# Substitutions in a minibinder against a DUF2750 domain-containing protein

The target is a DUF2750 domain-containing protein from Actinomycetes.

Target sequence: MSQSGSQAAAFFREVAEHRQVWWVGDDGGSPAPETGGGQRAFPYWSSEARARRAADTWGGGLRAVSMPLDVWRERALPDLAGDGYLVGINWTGDRLVGWEFTVAEVLNRLDHALGEGPYAEGSR

Starting binder sequence: GVRVRARGRTVRVTIPPSRGRAEALRIARRLVRAVRREPDALRLRIVWGESEDGVVVDFLFRPPPDDPDAEAKFERLARRIRELARRLAR

Computed backbone of the complex, before any changes:
Amino acid sequence: MSQSGSQAAAFFREVAEHRQVWWVGDDGGSPAPETGGGQRAFPYWSSEARARRAADTWGGGLRAVSMPLDVWRERALPDLAGDGYLVGINWTGDRLVGWEFTVAEVLNRLDHALGEGPYAEGSR
Amino acid sequence: GVRVRARGRTVRVTIPPSRGRAEALRIARRLVRAVRREPDALRLRIVWGESEDGVVVDFLFRPPPDDPDAEAKFERLARRIRELARRLAR
């Protein structure tokens, strides 16, 4: 399993547990780099600590900012899909590398982590 | 030069790196600071990144769901962003 795949799996476990999603930004806004297909990706992190490390790596006084999971799932992600943006998940390292996912892929993985997907195991 | 495109609820400003990447980033930051002074700027999510065309800033308008003035507010913001972008890039 690649490091990026392991970080993505950790994202969904941690978000399901903590019910918060983190991003980075400052008065200048949030970085959302262009990917290889010409789309931009909005990166998100599953904890304050992860987001703060990413902000420090990016520099420029970026700060970690949170939002509730339900707001992210129900408002932010559909807005990103409507704008044609991808989602970055737990980007890390000196180059802030990681995978980009479509909003649909993120929602499917989130549903699975919350036990709500079509193939979810039995609930507790 | 600087390009500004508004579509849907997004205003996209592209700042070419004609005087260098660092200068394009400085212009982008000044633009965002100026835009944040606008009355409806609290309804903007602001995102930026580099591309082959330079520094791109997206101003994403997020009005309350029931705001009857949302379209007019977006049009005003788009005009101001266009004015500010051209002024700051000269």

All structures and changes in binding described here are computed predictions, not measurements.

## 1. G49V

Problem: Binder G49, in strand 3, just grazes target A32 and R40. What does G49V do to the starting design?

Solution: It is predicted to be deleterious, so the start remains the incumbent, the best design so far. The variant cannot be placed reliably on the target, perhaps because a branched side chain has no room here.

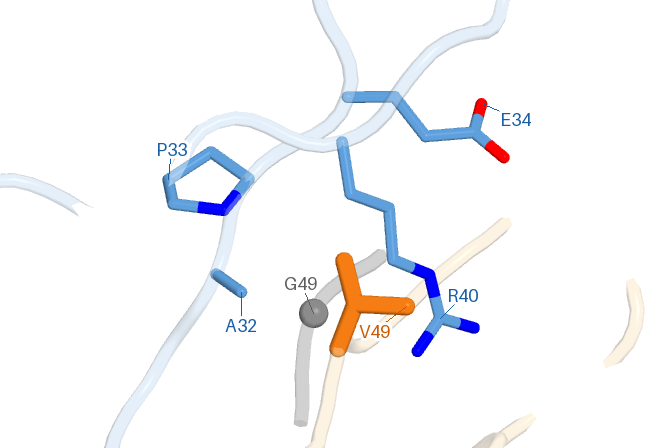
G49V near target A32, P33, E34 and R40, with the old residue gray, the new one orange and target residues blue. The close-ups each come from a single predicted structure, whose polar contacts are dashed; the text counts only contacts that most of the models share.

## 2. I46R

Problem: Binder I46, in strand 3, rests against target G29 and forms a backbone hydrogen bond with target S30. How does I46R fare?

Solution: The predicted effect is deleterious, and I46 stays. No dependable complex emerges; a long, charged side chain may unsettle the close backbone pairing.

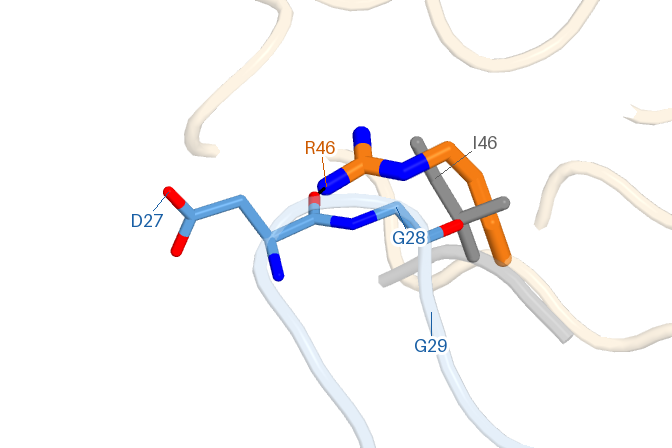
I46R beside target D27, G28 and G29.

## 3. P65A

Problem: Binder loop residue P65 brushes target R75. Does P65A matter?

Solution: The substitution is predicted to be neutral and is not kept. Alanine makes no lasting target contact, and the rigid proline ring seems to contribute little.

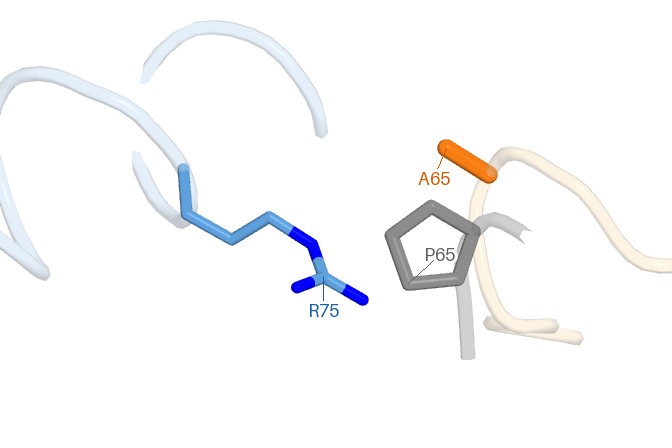
P65A with target R75.

## 4. S51R and V57A

Problem: Binder S51, in a loop, lightly touches target E34, while binder V57, in strand 4, has no consistent target contact. What follows from combining S51R and V57A?

Solution: Together they are predicted to be deleterious, and the incumbent stands. Although arginine could in principle pair with glutamate, the binder's placement becomes uncertain. This design alone cannot show which substitution is responsible.

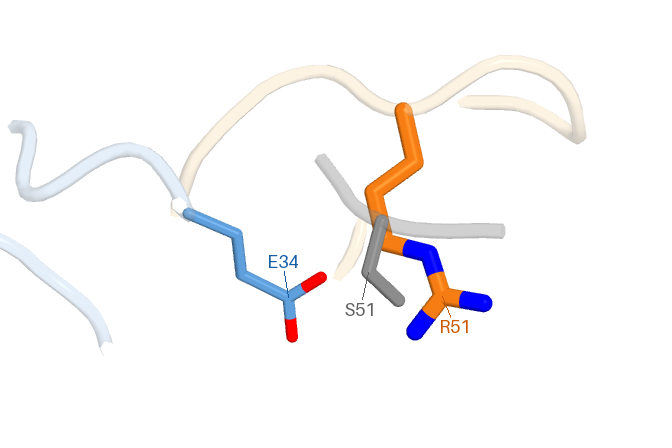
S51R with target E34.

## 5. V47S and L60N

Problem: Binder V47, in strand 3, lies against target A32 and F42, and binder L60, in strand 4, against target Y85. What happens when V47S and L60N make both polar?

Solution: The pair is predicted to be strongly beneficial, and this design becomes the incumbent. S47 still meets target F42, while N60 contacts and hydrogen-bonds to target D83. Elsewhere, binder R29 gains a salt bridge to target D27, and binder R45 reaches target L80. An amide plausibly suits the acidic neighborhood better than leucine does, but neither substitution can be credited alone.

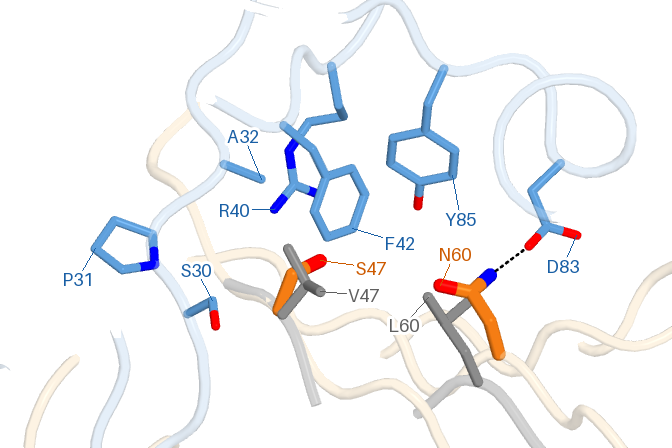
V47S and L60N among target S30, P31, A32, R40, F42, D83 and Y85.

## 6. A28L

Problem: Binder A28, in helix 1, makes no regular contact with the target. What does the larger side chain of A28L bring?

Solution: A deleterious effect is predicted, so alanine stays. Leucine only skims target G28, and the salt bridge from binder R29 to target D27 disappears. The added bulk may shift how the helix sits.

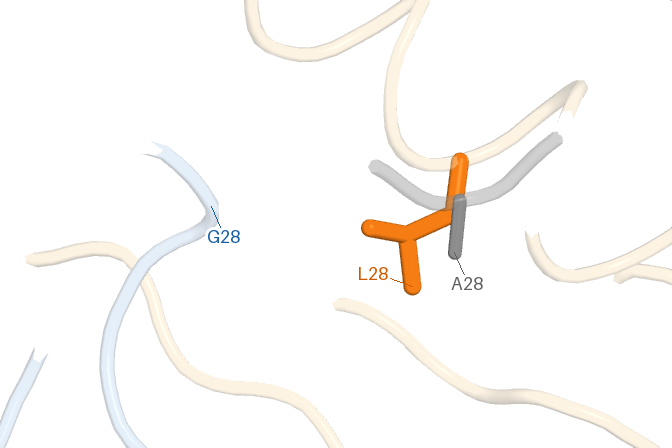
A28L near target G28.

## 7. G49R

Problem: Binder G49 remains in glancing contact with target A32 and R40. How does G49R compare with the incumbent?

Solution: It is predicted to be strongly deleterious and is dropped. As with valine, no reliable bound arrangement appears. Both results suggest too little space for a side chain, and arginine may also repel target R40.

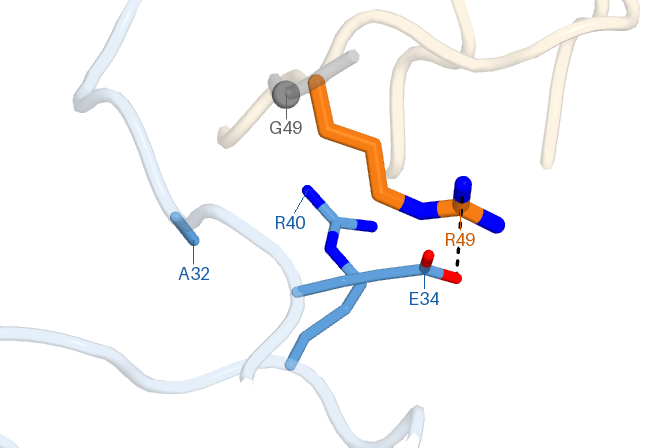
G49R with target A32, E34 and R40.

## 8. S47L

Problem: Binder S47 sits against target F42. What comes of making it hydrophobic with S47L?

Solution: The prediction is neutral, and serine is retained. Leucine touches target A32, F42 and Y85, and binder W48 and V56 gain contacts, but binder R45 loses target F42. These changes may offset each other, and the position appears to accept either chemistry.

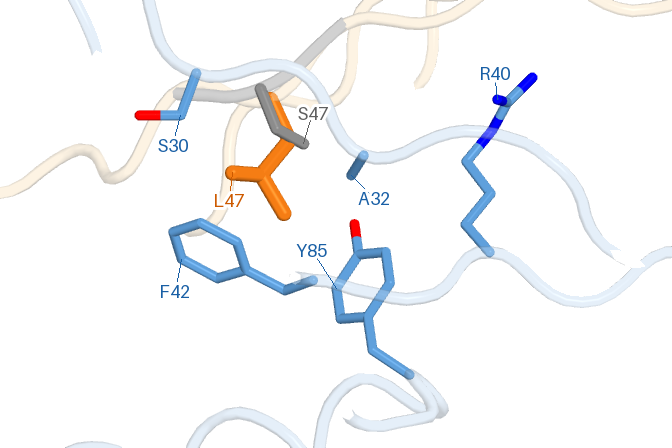
S47L among target S30, A32, R40, F42 and Y85.

## 9. V57A

Problem: Binder V57, in strand 4, has no persistent target partner. What does V57A do on its own?

Solution: It is predicted to be beneficial and joins the incumbent. Alanine itself scarcely reaches target R40. However, binder W48 gains contact with target S30 and L62, and binder R33 forms a salt bridge with target D26, while binder R29 loses its bridge to target D27. The effect is probably indirect, through the binder's own packing. It also casts suspicion on S51R in design 4, although the background there differs.

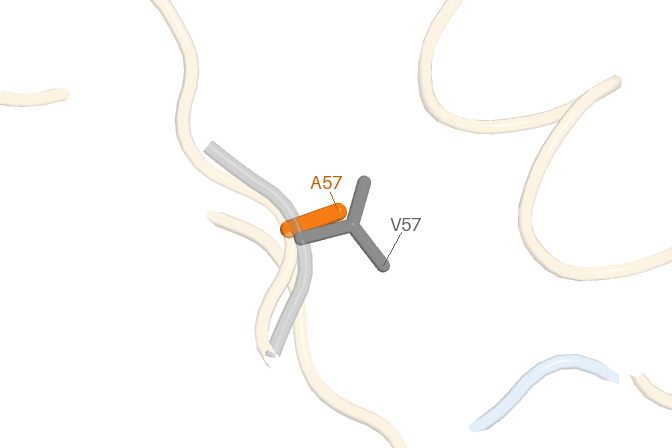
V57A, with no target residue near enough to be drawn.

## 10. V32A

Problem: Binder V32, in helix 1, leans on target G28. How does the design respond to V32A?

Solution: This substitution is predicted to be beneficial and is carried forward. Alanine keeps the G28 contact. Binder R36 moves its hydrogen bond from the backbone of target D27 to that of G28, binder R29 bonds to the backbone of target G60, and the backbone of binder V56 bonds to target R40. A smaller side chain likely lets the helix settle against the target loop.

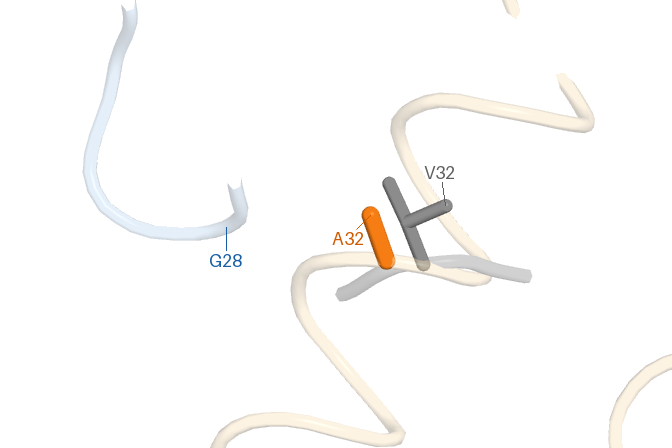
V32A beside target G28.

## 11. R45W

Problem: Binder R45, in strand 3, lies along target F42, L80 and Y85 and forms a salt bridge with target D83. What is the effect of R45W?

Solution: Tryptophan is predicted to be deleterious, so arginine stays. The ring contacts target F42, A76 and L80 but gives up Y85 and the salt bridge, and binder V56 loses its bond to target R40. The site seems to prefer arginine's combination of a nonpolar stem and a charged tip.

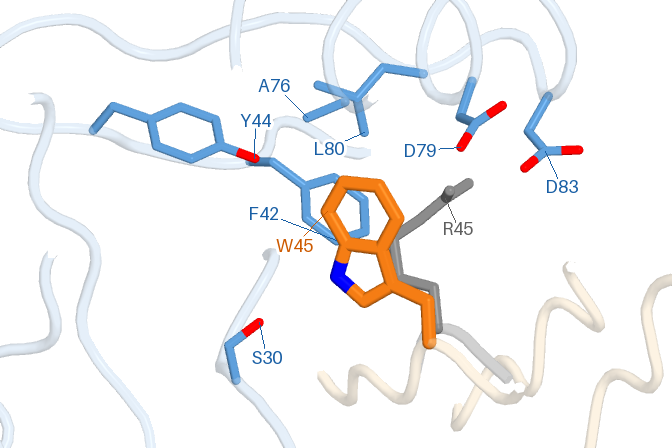
R45W among target S30, F42, Y44, A76, D79, L80 and D83.

## 12. R62K

Problem: Binder loop residue R62 forms salt bridges with target D79 and D83 and a hydrogen bond to the D79 backbone. How does R62K compare?

Solution: The exchange is predicted to be neutral, leaving the incumbent unchanged. Lysine still rests on D79 and pairs with D83, so a long, positive side chain may be enough.

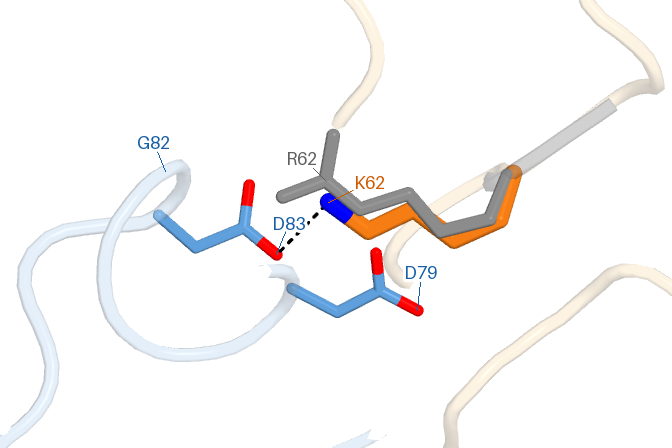
R62K with target D79, G82 and D83.

## 13. R45A and R62P

Problem: Binder R45 and R62 both pair with target D83; R45 also covers target F42, L80 and Y85, and R62 engages target D79. What do R45A and R62P do together?

Solution: They are predicted to be strongly deleterious, and neither is kept. Neither new residue holds a target contact, and binder R36 and V56 lose hydrogen bonds, although binder S47 gains one to target Y85. Removing both positive charges from the acidic target helix is a likely cause, but lost packing or proline's rigidity could contribute.

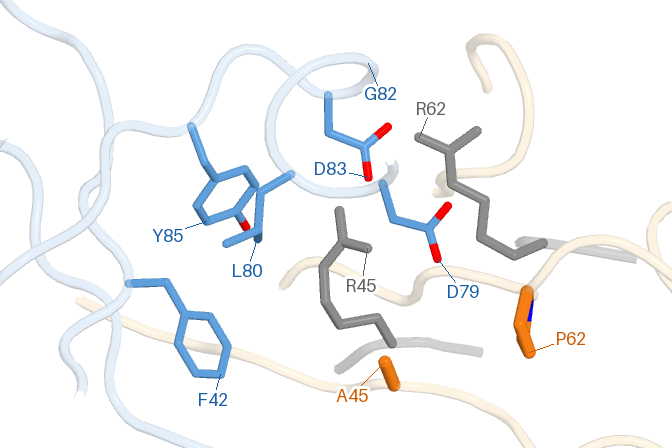
R45A and R62P with target F42, D79, L80, G82, D83 and Y85.

## 14. R29I and R62K

Problem: Binder R29, in helix 1, pairs with target D26, bonds to the backbone of target G60 and touches target L62. Binder R62 pairs with target D79 and D83. Where do R29I and R62K leave the design?

Solution: The combination is predicted to be neutral and is not adopted. I29 hardly reaches target D26, and K62 behaves as before. Binder W48 loses target L62, while binder R36 and I46 gain packing against target G28. Since R62K alone is also neutral, the R29 contacts appear dispensable.

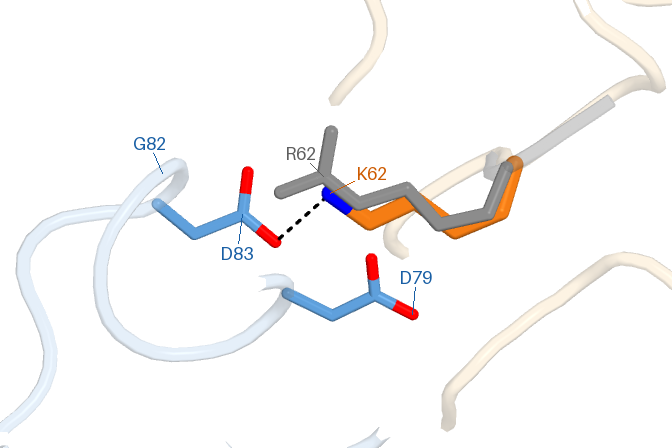
R62K in this double substitution, with target D79, G82 and D83.

## 15. A32H

Problem: Binder A32 sits on target G28. What happens when A32H puts a polar ring there?

Solution: The predicted result is strongly deleterious, and alanine remains. Histidine contacts G28 and hydrogen-bonds to its backbone, but binder R29 and R36 lose their bonds to the target backbone, and binder W48 loses target G29. With alanine also outranking valine, the likely explanation is that bulk here holds the helix away.

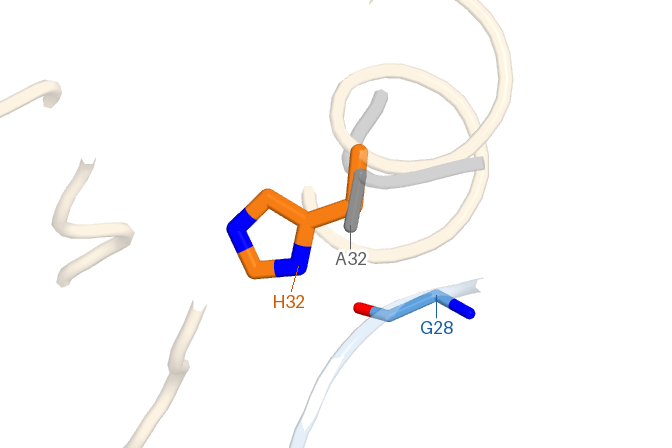
A32H beside target G28.

## 16. D58N

Problem: Binder D58, in strand 4, forms a salt bridge with target R40 and a hydrogen bond with target Y85. How does D58N, similar in shape but uncharged, perform?

Solution: It is predicted to be deleterious, so aspartate stays. Asparagine makes only faint contact with either partner, and target R40 bonds to the binder backbone at G49 instead of V56. The negative charge probably helps position R40.

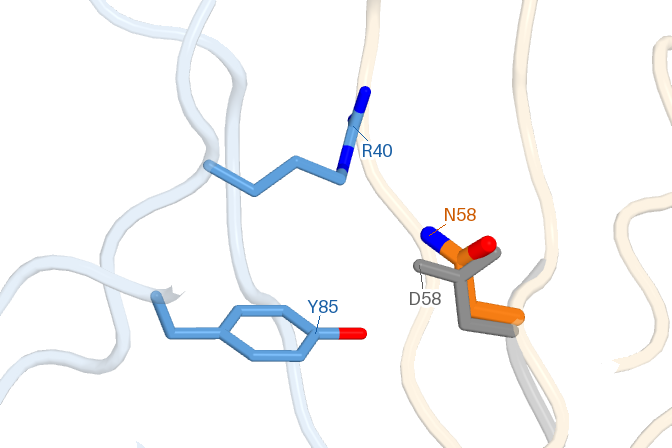
D58N with target R40 and Y85.

## 17. W48I

Problem: Binder W48, in strand 3, spreads over target G29, S30, P31 and L62, while its backbone pairs with target S30 and A32. What does W48I change?

Solution: Isoleucine is predicted to be strongly deleterious, and the incumbent holds. The backbone pairing survives, but the side-chain packing vanishes and the contacts of binder helix 1 rearrange. Hydrophobicity alone seems insufficient without the broad tryptophan ring.

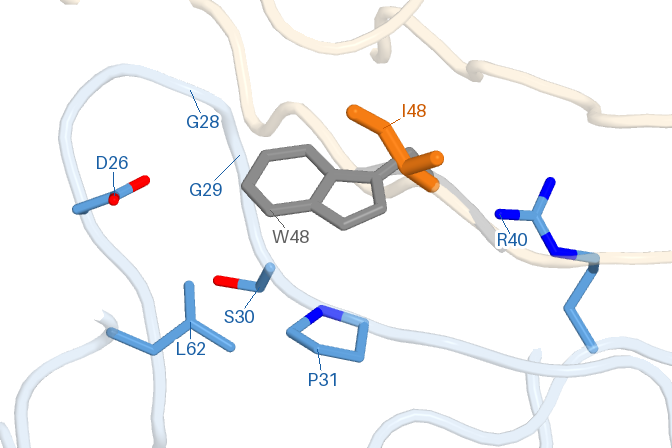
W48I among target D26, G28, G29, S30, P31, R40 and L62.

## The resulting design

The best design overall carries V32A, V47S, V57A and L60N, a set predicted to be strongly beneficial relative to the start. Its interface is modelled with confidence.

Final binder sequence: GVRVRARGRTVRVTIPPSRGRAEALRIARRLARAVRREPDALRLRISWGESEDGVVADFNFRPPPDDPDAEAKFERLARRIRELARRLAR

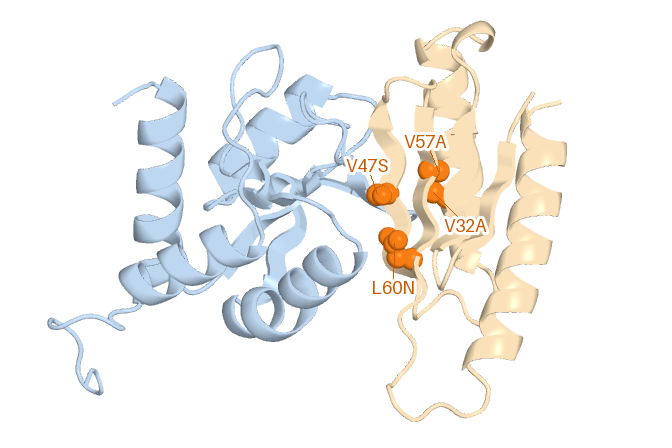
The whole final complex, with the target pale blue, the binder pale orange and side chains that differ from the start as orange spheres.

## What this target wants from a binder

The predictions favor a binder strand whose backbone, at I46, W48 and E50, pairs with target S30, A32 and E34. Along it they prefer isoleucine to arginine at 46, a broad aromatic ring at 48 and glycine at 49, while 47 accepts serine or leucine.

Around that strand, they favor complementary charges: binder D58 against target R40, and binder R45 plus arginine or lysine at 62 against the acidic target helix bearing D79 and D83. Asparagine at binder position 60 fits nearby, though it is tested only together with V47S. Alanine is the preferred residue among those tried at binder positions 28, 32 and 57.

The changes to avoid, by these predictions, are added bulk at binder positions 28, 32 or 49, loss of the W48 ring, neutralizing D58, and removing the charge at 45, alone or together with that at 62.